Nanobody variants against a Cyclobacterium DUF7000 domain-containing protein

The target is a DUF7000 domain-containing protein from Cyclobacterium, modelled with this sequence: MESMDGSFSYYQKLIQAGDIARVYKSLIAYMLSLRTYFKINHQEFIVGSFYQGAMDFTYFSLSTKELKAKKLKLVIIFNHQEASFEIWLAGQNKQVQSHYSGLIADREMGAHYRASTHPHSILEWVVLKNPDFNEMDTVTTKMEQSVKVFLKDLSKNGDQ

Starting nanobody, numbered sequentially along the chain: QLQLVESGGGLVQPGGSLRLSCAASGFSISSYNMAWVRQPHGKGLEYIANIDNLLDITWYSDSVKGRFTISRDNAKNTLYLQMNSLKPEDTAMYYCARLVEKMYMEVIDYKGQGTQVTVSS

Structure prediction before any mutation:
């Protein structure tokens, strides 16, 4: 209670200004539109449910029949703290996650991938950081191209 | 109200076969991803087979791939596991599980009481 009083007052002041809610709603709306874009324009993809989050990560999953048979998916993410659009390879359960994390650790995947920074990712690609929010068509184009590259790279290594 | 009832376990010799059944009630198995998981004595749960509800895409762990087959009969609301070429290391309690997605991961929402499979000469 006592440790929360100053933090709650600050929280209330920020919320009452309205800017946080407006910007957050715009980011959520964009991510929903991006999910819809993939559903409409890439019917070969298995597009998963939307997760709004709590100002941490907003995301949806995206898979193919081949990846789903391995219990794998891509996660299309906006990372609110980093202001970044990212693509993660993830397992659908902890057992699959651990299995593929071990396999990827011994592999050369390409310069744009980074090692996992989160327990729920196997491999990460930070596609855009600090994007120009006046140029969201550019974000959609880059995310689409990066998904295609990621899937192609996984297919080259997918015999394992 | 929700029930998953496994049956078909027992004692079998190495190289033998068993077919496990899981009768579901209180929900439709066609609406959920379903799995078989097992727990060897003194060890944690292992996912061994999975079937998704939309496309019937199957997945198998490396430990059972090629030997076990998951299937379901939506009309009977029943999940099956055909186990062939059984090995002593397949000895475990076998559970039928209903899966849901939570956060980034698929988790067990409901698991039955299990049926024991013992592979021994």
């Amino acid at each position: 209670m006592e440790s929360m009083d100053g933090s709650f007052s600050y929280y209330q002041k920020l919320i009452q200004a309205g800017d946080i809610a407006r910007v957050y709603k715009s980011l959520i709306a964009y991510m929903l539109s991006l999910r819809t874009y993939f559903k409409i324009n890439h019917q070969e993809f298995i597009v998963g449910s939307f997760y709004q989050g709590a100002m941490d990560f907003t995301y949806f999953s995206l898979s193919t029949k081949e990846l789903k048979a391995k219990k794998l998916k891509l996660v299309i993410i906006f990372n609110h703290q980093e202001a970044s659009f990212e693509i993660w390879l993830a397992g659908q359960n902890k057992q699959v996650q651990s299995h593929y994390s071990g396999l990827i650790a011994d592999r050369e995947m390409g310069a744009h991938y980074r090692a996992s920074t989160h327990p729920h990712s196997i491999l990460e690609w930070v596609v855009l950081k600090n994007p120009d929010f006046n140029e969201m068509d550019t974000v959609t184009t880059k995310m689409e191209q990066s998904v295609k590259v990621f899937l192609k790279d996984l297919s080259k290594n997918g015999d394992q | 109200q929700l029930q998953l009832v496994e049956s078909g376990g027992g004692l079998v010799q190495p190289g033998g076969s068993l077919r496990l059944s899981c009768a579901a009630s209180g929900f439709s198995i066609s609406s959920y991803n379903m799995a078989w998981v097992r727990q060897p004595h003194g060890k944690g749960l292992e996912y061994i087979a999975n079937i998704d509800n939309l496309l019937d895409i199957t997945w198998y762990s490396d430990s059972v791939k090629g030997r076990f087959t998951i299937s379901r009969d939506n009309a009977k609301n029943t999940l099956y596991l055909q186990m062939n070429s059984l090995k002593p290391e397949d000895t475990a309690m076998y559970y039928c599980a209903r899966l849901v997605e939570k956060m980034y991961m698929e988790v067990i929402d409901y698991k039955g009481q299990g049926t024991q499979v013992t592979v021994s000469s």

All structures and binding effects here are model predictions, and experiments might show something different.

The first design, N50D/L55W/I57W/W59L, has far lower predicted affinity than the start. In the starting nanobody, Asn50 hydrogen-bonds to target Lys71 and Leu55 rests on target Ile46. Binder Ile57 lies against target Lys65, Lys68 and Ala69, while binder Trp59 covers target Ala69, Lys70, Lys71 and Val96. The variant cannot be placed reliably on the target, so its new contacts are unknown, and no single substitution can be blamed.

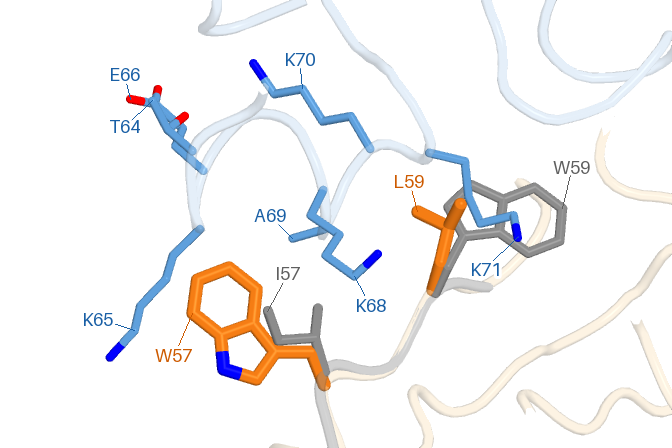
I57W and W59L laid onto the earlier pose near target Lys65, Lys68, Ala69 and Lys71, with old side chains gray, new ones orange and target residues blue. Here and below, any dashes link polar atoms that lie close in one sampled model; some don't hold up in repeat predictions, and the text doesn't count them.

M105T, also made from the start, underperforms it in silico. Binder Met105 reaches target Asn93, Lys94, Gln97 and His120. Threonine is short and branches next to the backbone, so it probably cannot span this patch, although the variant's pose is too uncertain to confirm that.

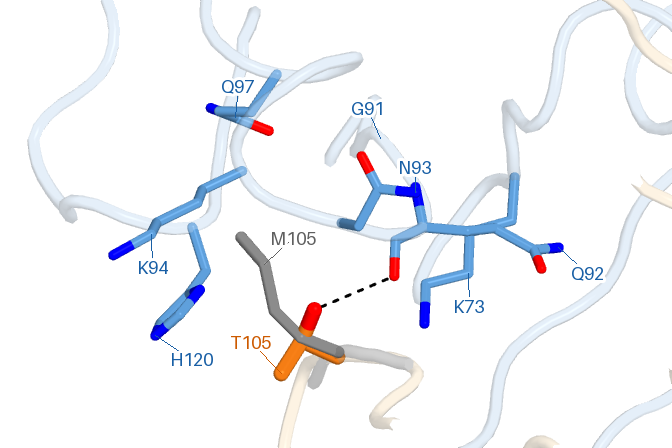
M105T beside target Asn93, Lys94, Gln97 and His120.

I57N brings a large predicted loss against the start. Binder Ile57 sits on the helical stretch bearing target Lys65, Lys68 and Ala69, and with asparagine there is no dependable binding mode. Lysine is charged only at its tip, and the hydrocarbon stems, together with alanine, likely form a surface that suits a nonpolar partner better than an amide.

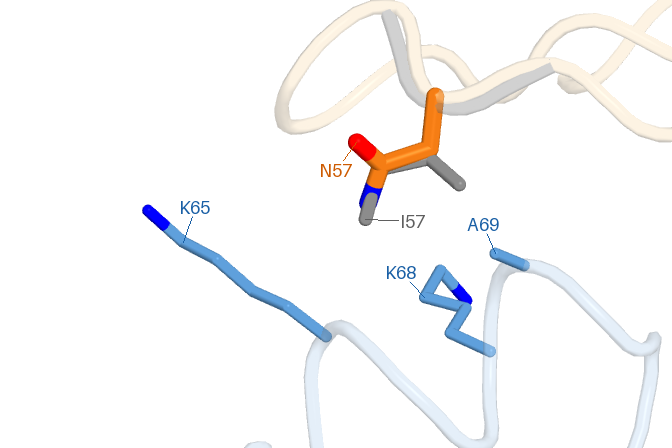
I57N laid onto the earlier pose, next to target Lys65, Lys68 and Ala69.

With L55I/W59Y, the design is far inferior to the start by the score. Both substitutions look conservative, yet the model no longer settles on a pose. Isoleucine changes the shape offered to target Ile46, and tyrosine has less ring surface than tryptophan to lay over target Lys70, Lys71 and Val96. Either or both could be responsible.

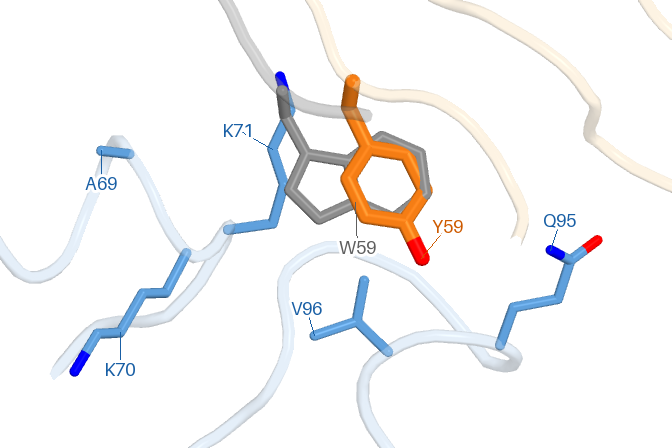
W59Y among target Ala69, Lys70, Lys71 and Val96.

Predicted affinity for D52P/M105Q is much lower than for the start. Binder Asp52 touches target Lys68, and proline there may distort the loop. Glutamine has roughly the reach of methionine but brings a polar end to the patch around target Lys94 and His120. The placement is uncertain, and the two effects cannot be separated.

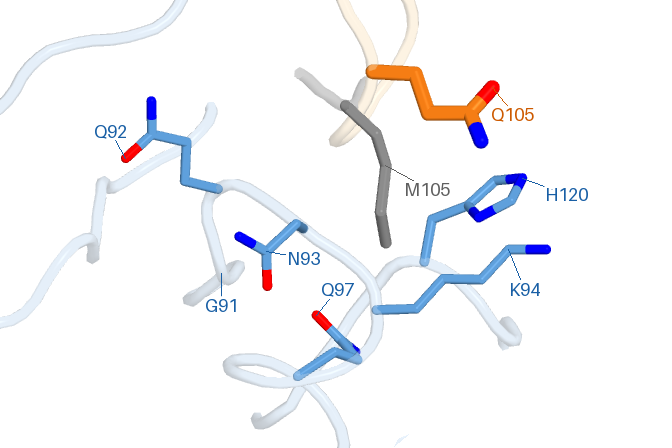
M105Q near target Asn93, Lys94, Gln97 and His120.

T58L/W59Q/Y104R/E106L underperforms the start in silico by a wide margin. Binder Thr58 only grazes target Ala69, but the other positions, including Trp59, are closely engaged. Binder Tyr104 rests against target Tyr59, His118 and His120, and binder Glu106 forms a salt bridge with target Lys71. No reliable pose emerges. Removing two aromatic rings and an acid, while adding positive charge near target lysines, offers several plausible causes.

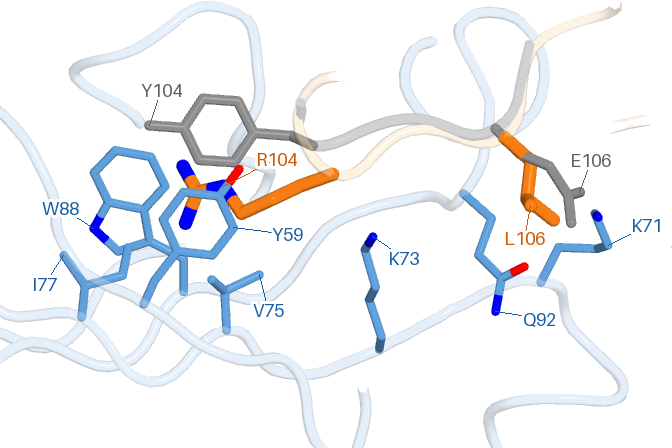
Y104R and E106L laid onto the earlier pose, with target Tyr59, Lys71, Lys73, Trp88 and Gln92.

L55V/T58V/Y104F/M105W has higher predicted affinity than the start and becomes the best design so far. Binder Phe104 keeps target Tyr59 and His120, gives up His118, and now meets Val75 and Trp88. Its backbone hydrogen-bonds to target Tyr59 as well as Lys73. A ring without the hydroxyl may sit more comfortably against these nonpolar strand residues.

In the same design, binder Trp105 lies on target Asn93, Lys94 and His120, much as methionine does. Binder Val55 has no lasting contact, Val58 only brushes target Ala69, and binder Asp52 gains a salt bridge to target Lys68. The credit belongs to the set, and all four substitutions carry forward.

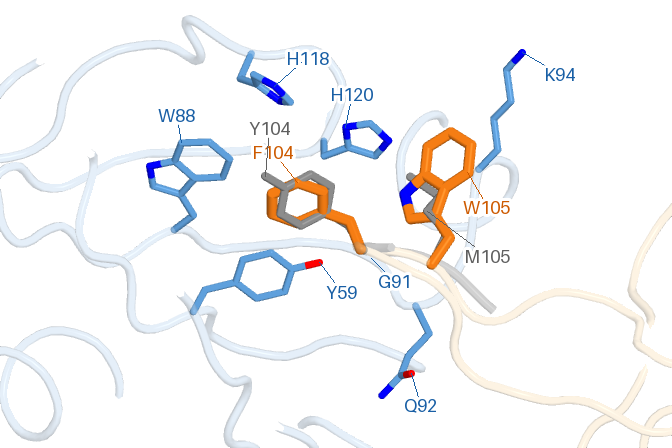
Y104F and M105W with target Tyr59, Trp88, Lys94, His118 and His120.

On this new background, W59Q gives a large predicted loss. Binder Trp59 covers target Lys70, Lys71 and Val96, whereas the glutamine variant has no trustworthy placement. This single substitution isolates the position and suggests that the broad indole ring is needed to cover the lysine stems and the valine.

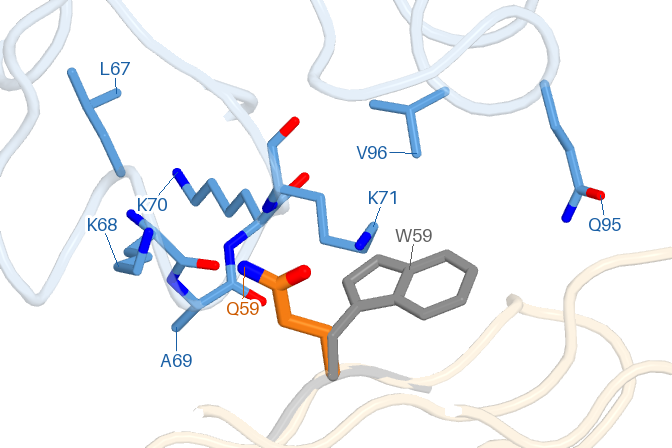
W59Q laid onto the earlier pose, facing target Ala69, Lys70, Lys71 and Val96.

N50T/N53Y/V58T/F104L is far inferior by the score to the best design so far. It replaces both the asparagine that hydrogen-bonds to target Lys71 and the ring that meets target Tyr59, Val75 and Trp88. Binder Asn53 and Val58 have little or no contact to lose. Without a settled pose, the share of each substitution is unclear.

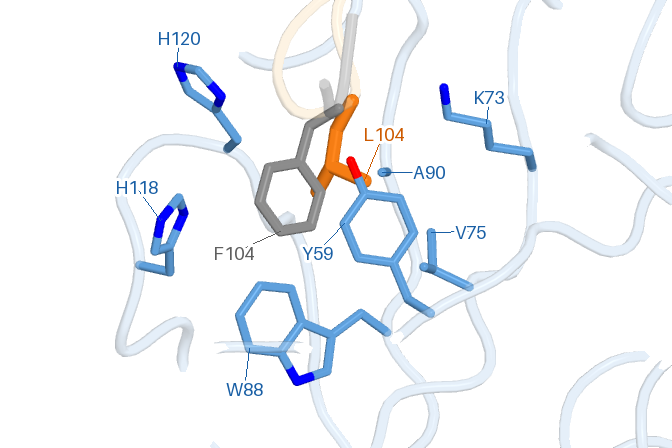
F104L near target Tyr59, Val75, Trp88 and His120.

F104L alone has lower predicted affinity than the best design so far. Leucine is still hydrophobic, but it lacks the flat face that phenylalanine presents to target Tyr59, Trp88 and His120, and its own contacts cannot be assigned with confidence. The drop is smaller than in the preceding design, which suggests that the other substitutions there add a cost.

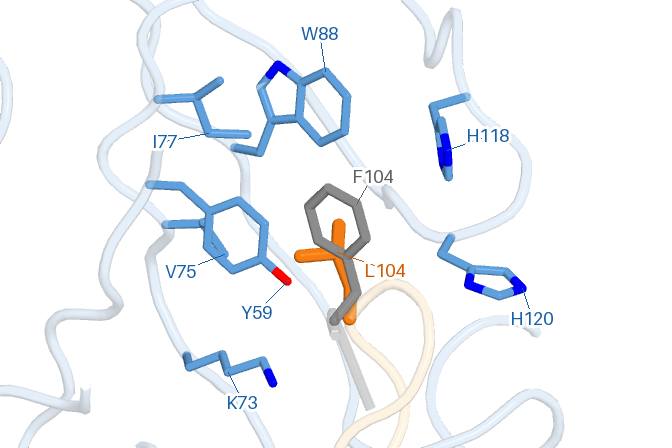
F104L with target Tyr59, Val75, Ile77, Trp88 and His120.

I57T/F104V strongly underperforms the best design so far in silico. Threonine brings a hydroxyl to the target's Lys65, Lys68 and Ala69 patch, and valine leaves a much shorter side chain facing target Tyr59 and Trp88. Both plausibly reduce nonpolar burial, though the model gives no firm arrangement to inspect.

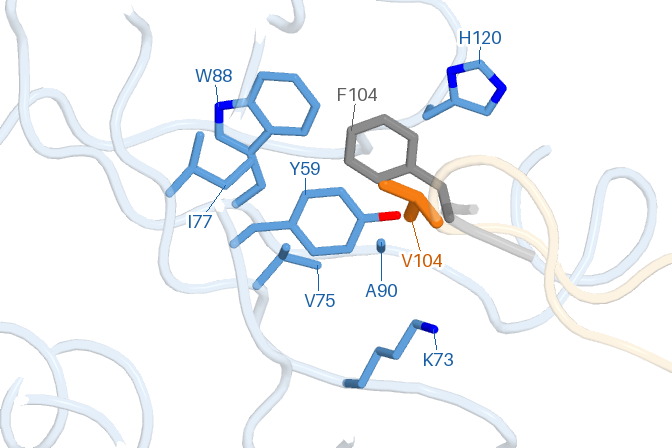
F104V beside target Tyr59, Val75, Ile77 and Trp88.

For N50D/I57D/F104Q/E106D, the predicted loss against the best design so far is large. The nonpolar side chains at binder positions 57 and 104 become polar, and both polar partners of target Lys71 change. The pose is unresolved. Extra acids might seem to suit a lysine-rich surface, but here they apparently do not make up for what is removed.

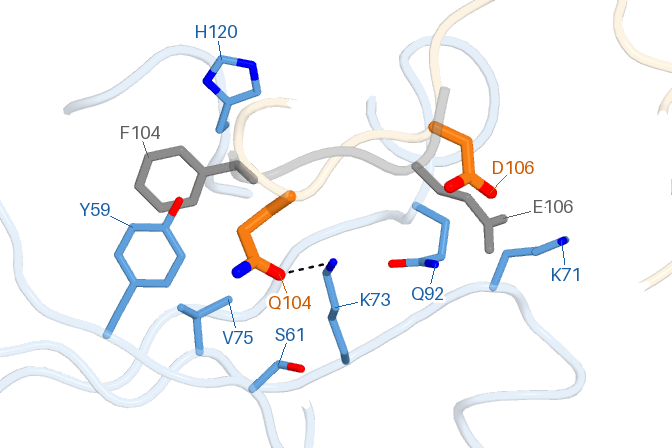
F104Q and E106D with target Tyr59, Lys71, Lys73, Gln92 and His120.

V55L is superior by the score to the best design so far and takes its place. Where valine has no persistent partner, the restored leucine reaches target Lys65, although in the start it touches target Ile46. The salt bridge from binder Asp52 to target Lys68 disappears, so the added packing appears to be worth more than that ion pair.

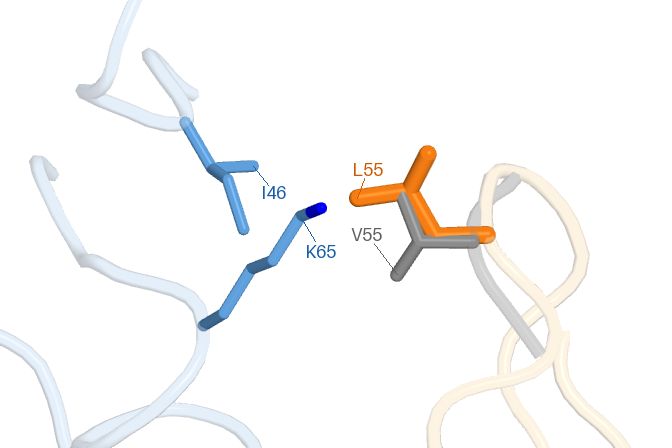
V55L near target Ile46 and Lys65.

M103G/F104W gives a large predicted gain over the best design so far, and both substitutions carry forward. Binder Trp104 keeps target Tyr59, Trp88 and His120 and trades Val75 for Phe57 and Ile77. It also hydrogen-bonds to target Tyr59 and retains the backbone bond to target Lys73.

Next to it, the backbone hydrogen bond of binder residue 103 moves from target Tyr59 to Tyr51. Binder Glu101 exchanges its salt bridge with target Lys73 for a hydrogen bond to target Ser61. The larger ring probably fills the aromatic site better, and glycine may let the loop adjust, but neither substitution is tested alone.

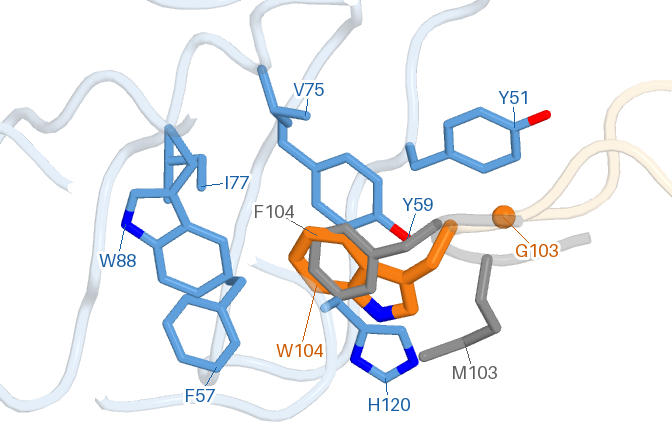
F104W and M103G among target Tyr51, Phe57, Tyr59, Ile77 and Trp88.

With W104V, predicted affinity is far lower than for the best design so far. Valine makes backbone hydrogen bonds to target Tyr59 and Lys73 and still touches Tyr59 and His120, but it does not reach Phe57, Ile77 or Trp88. Binder Glu101 also loses target Tyr51 and Ser61, and a new contact between binder Trp105 and target Gln92 does not compensate. Since binder Gly103 is still present, the side chain at 104 appears to matter in its own right.

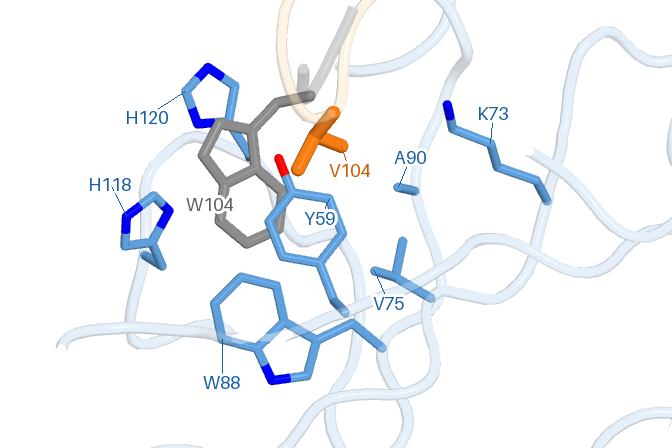
W104V with target Tyr59, Lys73, Trp88 and His120.

The best design overall is the one produced by M103G/F104W. It differs from the start by T58V/M103G/Y104W/M105W, has far higher predicted affinity, and has a confidently modelled interface.

Final sequence: QLQLVESGGGLVQPGGSLRLSCAASGFSISSYNMAWVRQPHGKGLEYIANIDNLLDIVWYSDSVKGRFTISRDNAKNTLYLQMNSLKPEDTAMYYCARLVEKGWWEVIDYKGQGTQVTVSS

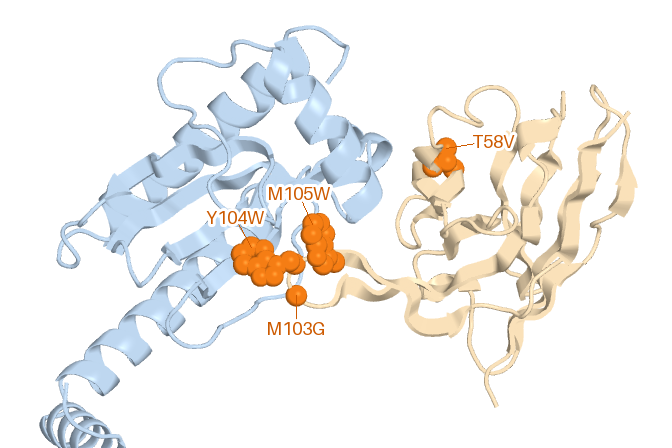
The whole final complex, with the target pale blue, the binder pale orange and the side chains that differ from the start as orange spheres.

The predictions favor a large aromatic residue at binder position 104, facing target Phe57, Tyr59, Ile77, Trp88 and His120, and tryptophan paired with Gly103 does best. Along the target's helical stretch from Lys65 to Lys70, they favor nonpolar cover from binder Leu55, Ile57 and Trp59. Binder position 105 appears to want a large hydrophobic side chain, either methionine or tryptophan. The favored designs also keep binder Asn50 and Glu106 beside target Lys71, although these are only changed in combination. Binder Tyr47 and Glu101 make further contacts but are never varied.

The predictions argue against aliphatic or polar replacements for the ring at 104, smaller side chains at 59, and polar ones at 57 or 105. Although this site is rich in lysine, they favor covering it with nonpolar side chains over trading that packing for added charge.